# Shaping a nanobody against HmoA

The surface this nanobody covers on HmoA, a bacterial heme-degrading monooxygenase, is made of a helical stretch, a neighbouring strand and the loops beside them.

Target sequence: MIVTVFRSRLKDEGRADYFDLAPQMGALAQTMPGYRSHKVFTAEDGERVVIVEFDDEASQHDWSVNPLHVDAKKQGRANFYAEYSVQVCEVRRESRFKAGGS

Starting nanobody: QVQLQESGGGLVQPGGSLRLSCAASGLTSDNFEMGWFRQAPGKEREFVAMIIWITGYTDYADSVKGRFTISRDNGKNTVYLQMDSLKPEDTAVYYCAALYYSELEDGNRRLYSSWGQGTQVTVSS

Predicted complex (target, then binder):
């Protein structure tokens, strides 16, 4: 499983474009083969973290080079991101817990 | 779907104050953000202020810092924009906006945005 950790901060300019574009990219990611999940978190200081999970490296790669996604990343750099970083990580170990229902 | 209803716009003299309200209906969780954008004639829509609902984090455009205050009603899904020391350059249509998650019928969650219809603020002597 491949986990992508995308950290970002928005600037004032073009932030309306982020409001329109972010939902479109979430919807696009859900259509990709090998998609597992994504979630956006916003920290108390305004930093945004997006975690996206794909089955394998090939699936994550297909997402990273998708023409619509590539165009959206270009728009973000030009218009609404003040900064960002991307880490593409392989899950080496996983444990899960869910507190019970009966 | 989430629907947004703005109110409180109007005509005010320079140095005056206005308070805008935006009520949201259809939100199903606390995982959303709401805020204000504005658009003057012939210009692009610009960011004004934003609040992250669950954390209470607020952010402001540099042009309004110290003059505008965004706040929320904890008992309602409503945000307010208190606009003080108004200037002619604050003249614009003010739009409420929200970014939120909603669950689809297949159990997946999807991110959505909604925009209000806009309310006119005019600062003129």
């Amino acid at each position: 499983m491949i986990v992508t950790v995308f950290r970002s901060r928005l600037k004032d300019e073009g932030r309306a474009d982020y409001f329109d574009l972010a939902p479109q990219m979430g919807a696009l990611a859900q259509t990709m083969p090998g998609y597992r999940s994504h979630k956006v978190f916003t920290a108390e200081d305004g930093e945004r973290v997006v975690i996206v999970e794909f089955d394998d490296e090939a699936s994550q790669h297909d997402w990273s080079v998708n023409p619509l996604h590539v165009d959206a990343k270009k728009q973000g750099r030009a218009n609404f991101y003040a900064e960002y970083s991307v880490q593409v990580c392989e899950v080496r170990r996983e444990s899960r817990f869910k507190a019970g229902g009966s | 779907q989430v629907q947004l209803q703005e109110s409180g716009g109007g005509l005010v003299q320079p140095g005056g104050s206005l308070r805008l309200s935006c009520a949201a209906s259809g939100l199903t969780s606390d995982n959303f953000e709401m805020g204000w954008f504005r658009q003057a004639p012939g210009k692009e829509r610009e960011f004004v202020a934003m609040i992250i609902w669950i954390t209470g984090y607020t952010d402001y455009a540099d042009s309004v810092k110290g003059r505008f205050t965004i706040s929320r009603d904890n008992g309602k899904n409503t945000v307010y924009l208190q606009m003080d020391s108004l200037k002619p350059e604050d003249t614009a249509v003010y739009y409420c906006a929200a970014l939120y998650y909603s669950e689809l019928e297949d159990g997946n969650r999807r991110l959505y945005s909604s925009w209000g219809q806009g309310t006119q603020v005019t600062v003129s002597s």

All structures are models, and whether a mutation strengthens, weakens or maintains binding is decided by computation, not measurement. Numbering runs sequentially along each chain, without an antibody scheme. Residues belong to the nanobody unless marked as the target's. Each mutant is made from, and compared with, the best design so far, called the template.

## CDR2 and CDR3 across the site

Q: In CDR2, Y57 lies along target E44, D45 and G46 and hydrogen-bonds to the backbone of target D45. In CDR3, A97 touches target F19. What do Y57K and A97Y do together?

A: The predicted effect is strongly negative. No reliable bound arrangement emerges, so contacts cannot explain it. Losing the ring or crowding target F19 could each be responsible.

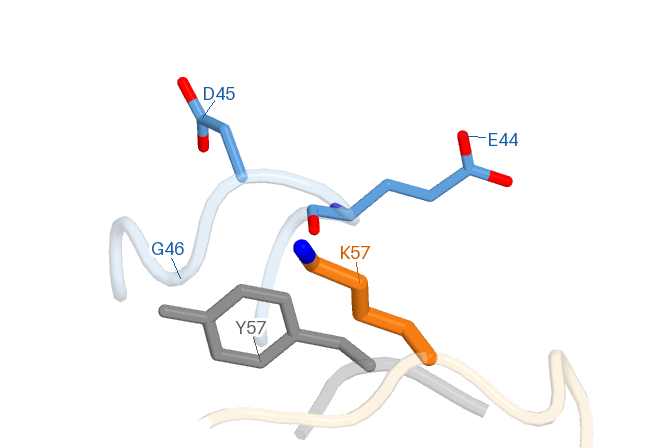
Y57K beside target E44, D45 and G46, with the old side chain gray, the new one orange and target residues blue. The close-ups each come from a single predicted structure, whose polar contacts are dashed; some don't hold up in repeat predictions, and the text doesn't count them.

Q: N31 in CDR1 grazes target K39, Y57 covers the target's E44 loop, and S113 in CDR3 hydrogen-bonds to the backbone of target F19. What follows from N31R, Y57Q and S113D?

A: The mutant is far less likely to bind, by the model, and again cannot be placed with confidence. Charge repulsion is a possibility, with R31 near target K39 and D113 near target D20.

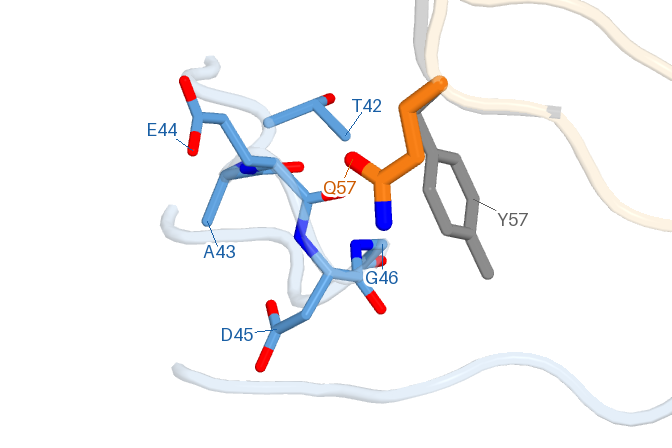
Y57Q, laid onto the template's pose, with target T42 through G46.

Q: In CDR3, L99 nestles against target Y18, F19 and P23, while Y101 touches target V40 and hydrogen-bonds to its backbone. How do L99E and Y101L fare?

A: They are predicted to diminish binding sharply, and the starting design remains the template. There is no trustworthy complex to inspect, though a charge on such a hydrophobic patch would plausibly be costly.

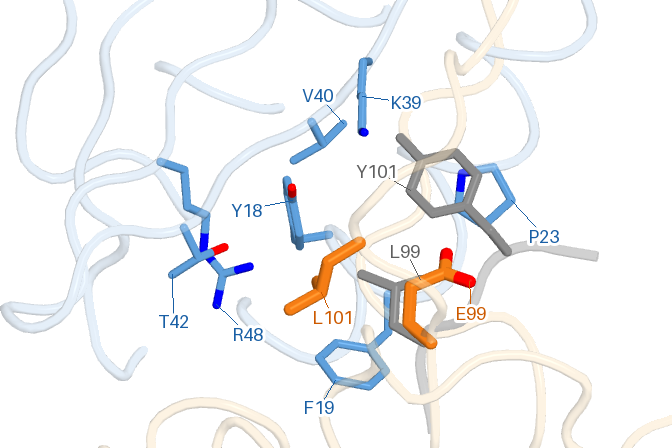
Y101L and L99E, laid onto the template's pose, near target Y18, F19, P23 and V40.

## CDR3 between helix and strand

Q: Y101 meets target V40, and R110 rests on target A27 while hydrogen-bonding to target Q30. What happens with Y101Q and R110Q?

A: The pair is predicted to boost binding, and this mutant becomes the template. Q101 keeps the tyrosine's contacts. Q110 still bonds to target Q30 and adds a hydrogen bond to the backbone of target P23. Nearby, N108 reaches target S37 and the backbone of target R36, while R109 loses its backbone bond to target Q30. Neutral amides may suit these exposed backbone groups, but neither mutation is tested alone.

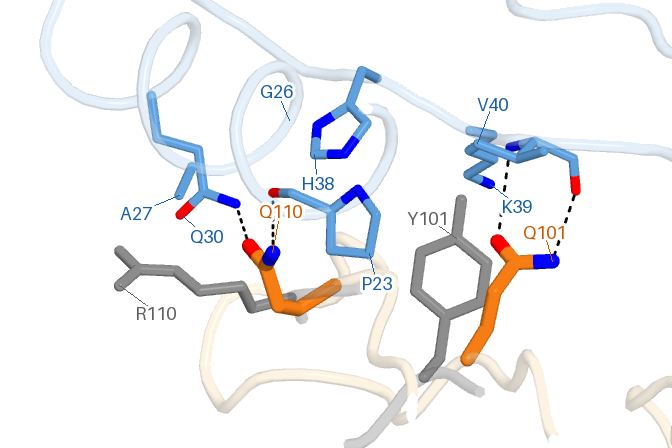
R110Q and Y101Q with target P23, A27, Q30 and V40.

Q: N108 now touches target S37 and bonds to the backbone of target R36, R109 only brushes target Q30 and H38, and S113 bonds to the backbone of target F19. What of N108T, R109Y and S113N?

A: The predicted effect is positive, and all three enter the template. T108 keeps only the contact with target S37, and Y109 lies against target K39. N113 retains the backbone bond, fits against target F19 and P23, and hydrogen-bonds to target D20. The longer reach at 113 may help, as may removing a positive charge near target K39.

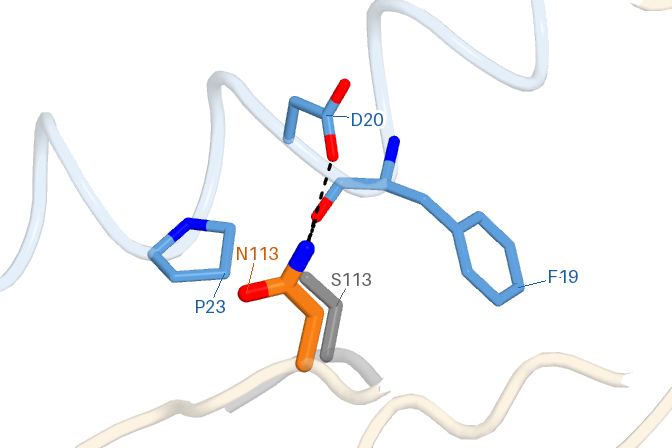
S113N with target F19, D20 and P23.

## The helix, the strand and the acidic loop

Q: In CDR2, M50 skims target R15 and R48, and T55 touches target E44. In CDR3, L111 sits on target A22, P23 and V40. What comes of M50Y, T55Y and L111W?

A: Predicted binding falls steeply, and the template is unchanged. Y50 meets target R15, Y55 adds target A43, and W111 extends to target Y18 and V50. However, D59 loses its salt bridge to target R15, E33 leaves target F19, and Y57 leaves target G46. The added bulk may displace existing interactions.

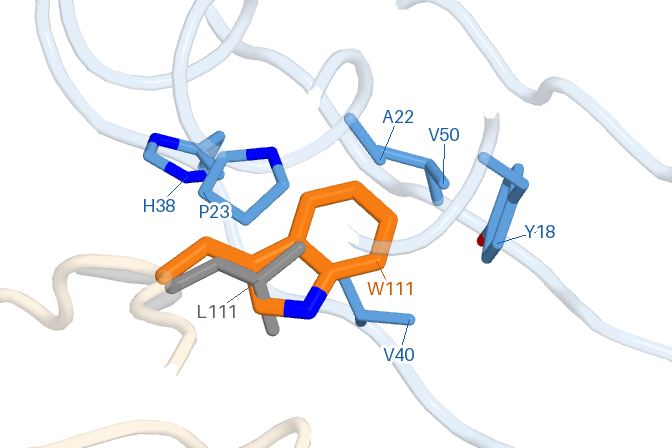
L111W among target Y18, A22, P23, V40 and V50.

Q: A98 in CDR3 has only a glancing contact with target F19, and Y109 lies against target K39. How does the model rate A98G with Y109F?

A: The mutant is less likely to bind and is set aside. Both positions keep their contacts, and Q101 gains target K39, so the contacts offer no explanation. Glycine may loosen the loop, or the tyrosine hydroxyl may matter.

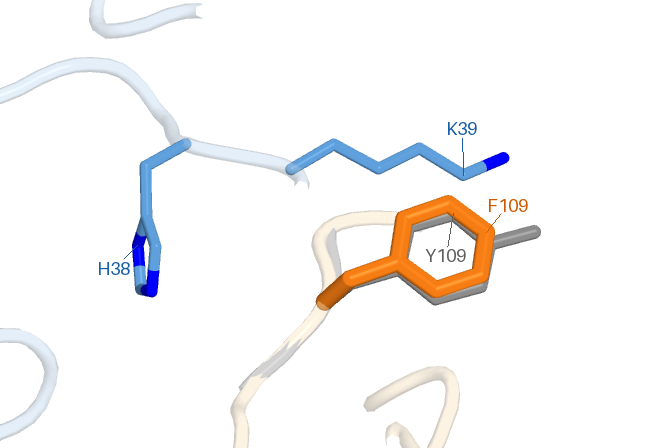
Y109F beside target H38 and K39.

Q: T55 touches target E44, D59 forms a salt bridge with target R15 near the like-charged target D12, and L99 spans target Y18, F19 and P23. What do T55R, D59E and L99V bring?

A: They bring a large predicted loss and are dropped. R55 forms a salt bridge with target E44, and E59 keeps the one with target R15. But V99 reaches only target F19, which E33 and A97 both leave, E33 shifting to target T42. The new charge pair apparently cannot offset poorer hydrophobic packing.

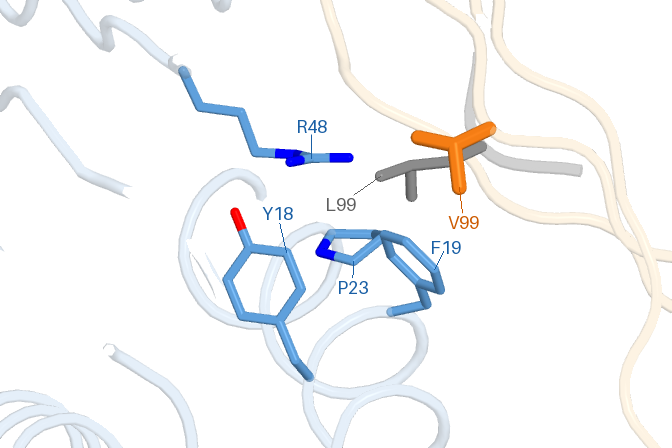
L99V with target Y18, F19, P23 and R48.

Q: I52 in CDR2 leans on target T42, and Q110 touches and hydrogen-bonds to target Q30. What is the effect of I52Q and Q110P?

A: They are predicted to diminish binding, so the template stands. Q52 adds a hydrogen bond to target T42, and Q101 gains target K39. P110 still touches target Q30 but no longer bonds to it. Proline has no hydrogen-bond donor and restricts the backbone, either of which could hurt here.

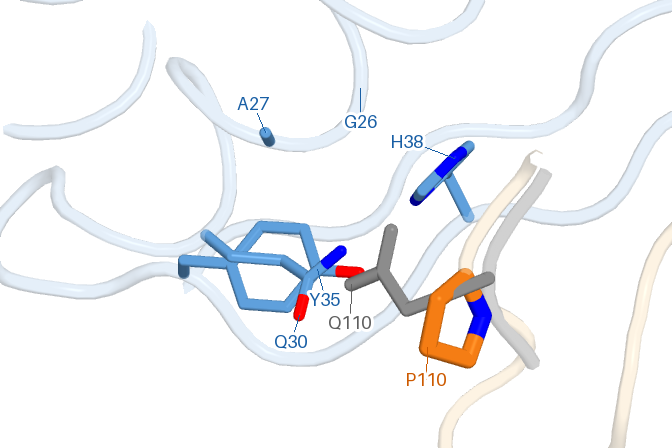
Q110P near target G26, A27, Q30 and H38.

Q: Y57 covers the target's E44 loop and bonds to the backbone of target D45, while L111 rests on target A22, P23 and V40. How do Y57F and L111E compare?

A: The predicted effect is negative, and neither is kept. F57 covers the same residues without the hydrogen bond. E111 gives up target A22 and bonds to target H38, while Y109 and Q110 also gain hydrogen bonds. These may not repay the cost of a charge among nonpolar groups, or the missing hydroxyl at 57.

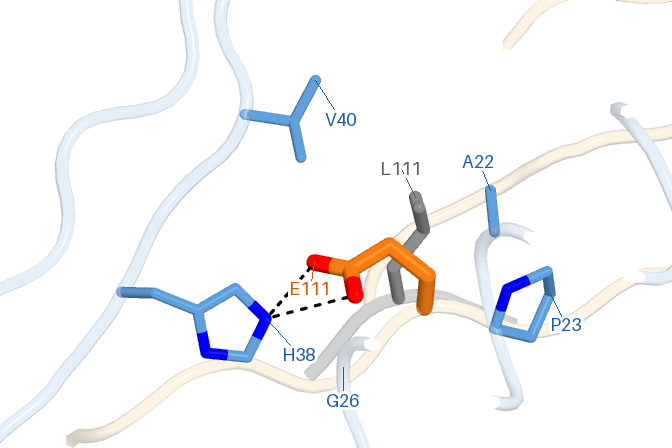
L111E with target A22, P23, H38 and V40.

Q: L99 spans target Y18, F19 and P23, and Q101 touches target V40 and bonds to its backbone. What results from L99V with Q101M?

A: The mutant is much less likely to bind, by the model, and is discarded. V99 again touches only target F19. M101 contacts target K39 and V40 but loses the backbone bond, which N31 now makes. R45 also leaves target A16, and T108 leaves target S37. Valine seems too short for this patch, though methionine may share the blame.

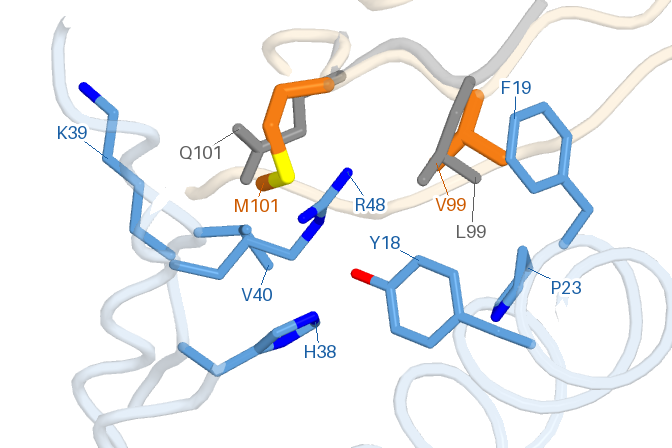
L99V and Q101M with target Y18, F19, P23, K39 and V40.

Q: M50 lightly contacts target R15 and R48, and Y109 lies along target K39. What about M50F and Y109T?

A: Together they are predicted to diminish binding greatly, leaving the template in place. F50 meets target R15, and T109 keeps target K39 while bonding to the backbone of target H38. The contacts do not account for the drop. Both mutants with a ring at 50 fare badly, hinting at limited room.

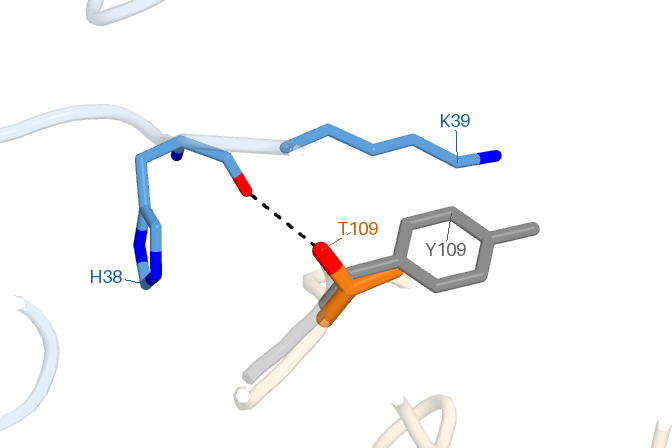
Y109T beside target H38 and K39.

Q: With L99 on target Y18, F19 and P23, and Y109 on target K39, where do L99F and Y109R lead?

A: The predicted effect is heavily negative, and both are dropped. F99 touches only target F19. M50 gains that residue, but E33 and A97 lose it, and T108 leaves target S37. R109 forms a backbone bond with target H38 yet brings positive charge beside target K39. Since smaller and larger replacements at 99 both lose contacts, leucine's shape probably matters.

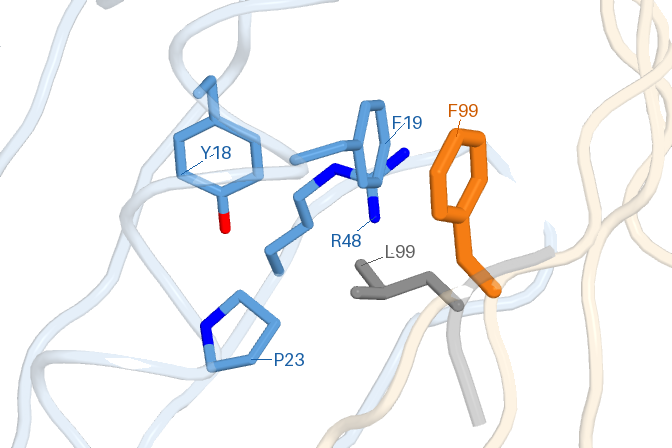
L99F with target Y18, F19, P23 and R48.

Q: I52 leans on target T42, and L111 on target A22, P23 and V40. What do I52F and L111I do?

A: Predicted binding is essentially unchanged, and the template is retained. F52 extends to target G46 and R48, I111 trades target A22 for target H38, and N31, T55 and Y109 gain contacts. Both swaps may be tolerated because they stay hydrophobic, or their effects may cancel.

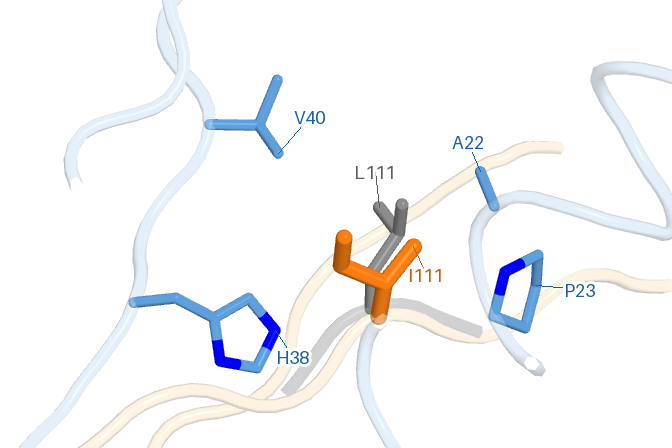
L111I with target A22, P23, H38 and V40.

Q: A98 grazes target F19, and L111 covers target A22, P23 and V40. How does A98G fare alongside L111F?

A: This mutant is less likely to bind, by the model, and is not carried forward. G98 still grazes target F19, and F111 loses target A22. Y109 gains a hydrogen bond to target K39, but Q110 loses its bond to target Q30. The ring may disturb its neighbours, although A98G has now appeared in two predicted declines.

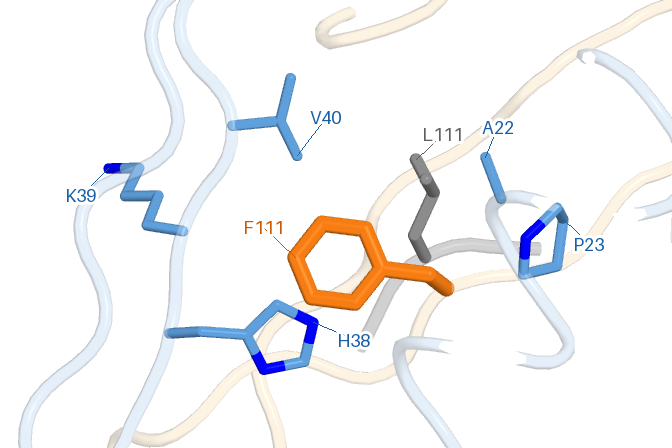
L111F near target A22, P23, H38, K39 and V40.

## CDR2 and the end of CDR3

Q: I52 touches target T42, whereas T58, also in CDR2, has no lasting contact with the target. What do I52V and T58I produce?

A: They are predicted to boost binding, and both join the template. V52 keeps target T42 and I58 makes no steady contact, so the gain is not visible in the contacts. A subtle change in how CDR2 sits is one possibility.

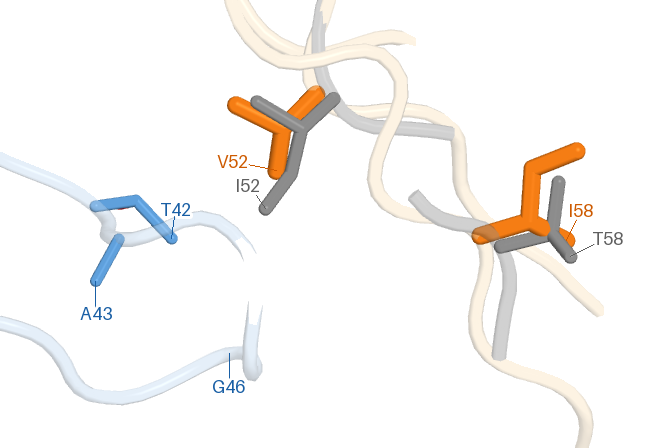
I52V and T58I with target T42, A43 and G46.

Q: Y57 still covers the target's E44 loop, now without its hydrogen bond. N113 fits against target F19 and P23 and bonds to target D20 and the backbone of target F19. What follows from Y57F and N113F?

A: The predicted effect is negative, and the template holds. F57 keeps the same contacts. F113 touches target F19 and D20 but forms no hydrogen bonds, while E33 and A97 leave target F19 and R45 leaves target A16. A ring probably fits this polar spot poorly, though Y57F may contribute.

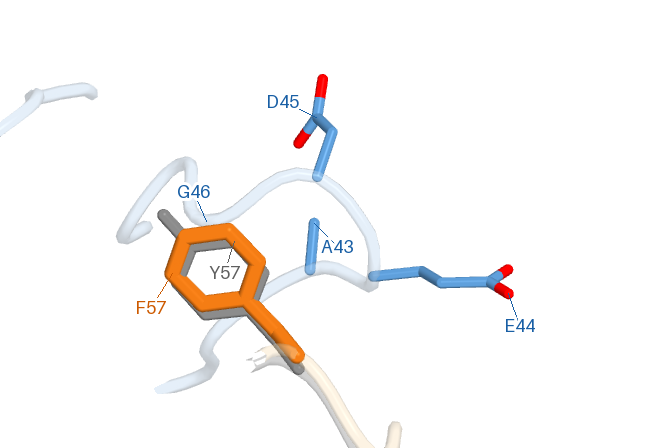
Y57F beside target A43, E44, D45 and G46.

## The whole interface

The best design carries I52V, T58I, Y101Q, N108T, R109Y, R110Q and S113N. It has a confidently modelled interface and is predicted to bind far better than the starting nanobody.

Final nanobody: QVQLQESGGGLVQPGGSLRLSCAASGLTSDNFEMGWFRQAPGKEREFVAMIVWITGYIDYADSVKGRFTISRDNGKNTVYLQMDSLKPEDTAVYYCAALYQSELEDGTYQLYNSWGQGTQVTVSS

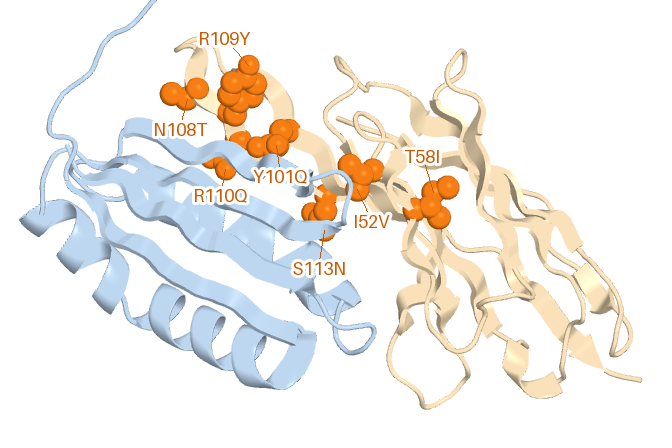
The final complex, with the target pale blue, the nanobody pale orange and side chains that differ from the start as orange spheres.

Because mutations always come in groups, preferences at single positions are inferences. The predictions favor a close-fitting, largely hydrophobic cover for the target's helix. F37, A97 and L99 gather around target F19, with leucine at 99 also reaching target Y18 and P23. Position 111 suits leucine, or perhaps isoleucine. Framework residues R45, F47 and W115 extend the cover over target D12, R15 and A16.

Around this core, the predictions favor neutral amides: Q101 for the backbone of target V40, Q110 for target Q30, H38 and the helix backbone, and N113 for target D20 and the backbone of target F19. T108 and Y109 lie along the target's strand, and V52, T55 and Y57 meet target T42 and the acidic loop. E33 and D59 supply salt bridges to target R48 and R15, respectively.

The predictions argue against replacing L99, Y57 or Y109, and against rings at 50, 111 or 113, charge at 111, glycine at 98 and proline at 110. They give little reward for a new hydrogen bond or salt bridge when the packing around target F19 suffers.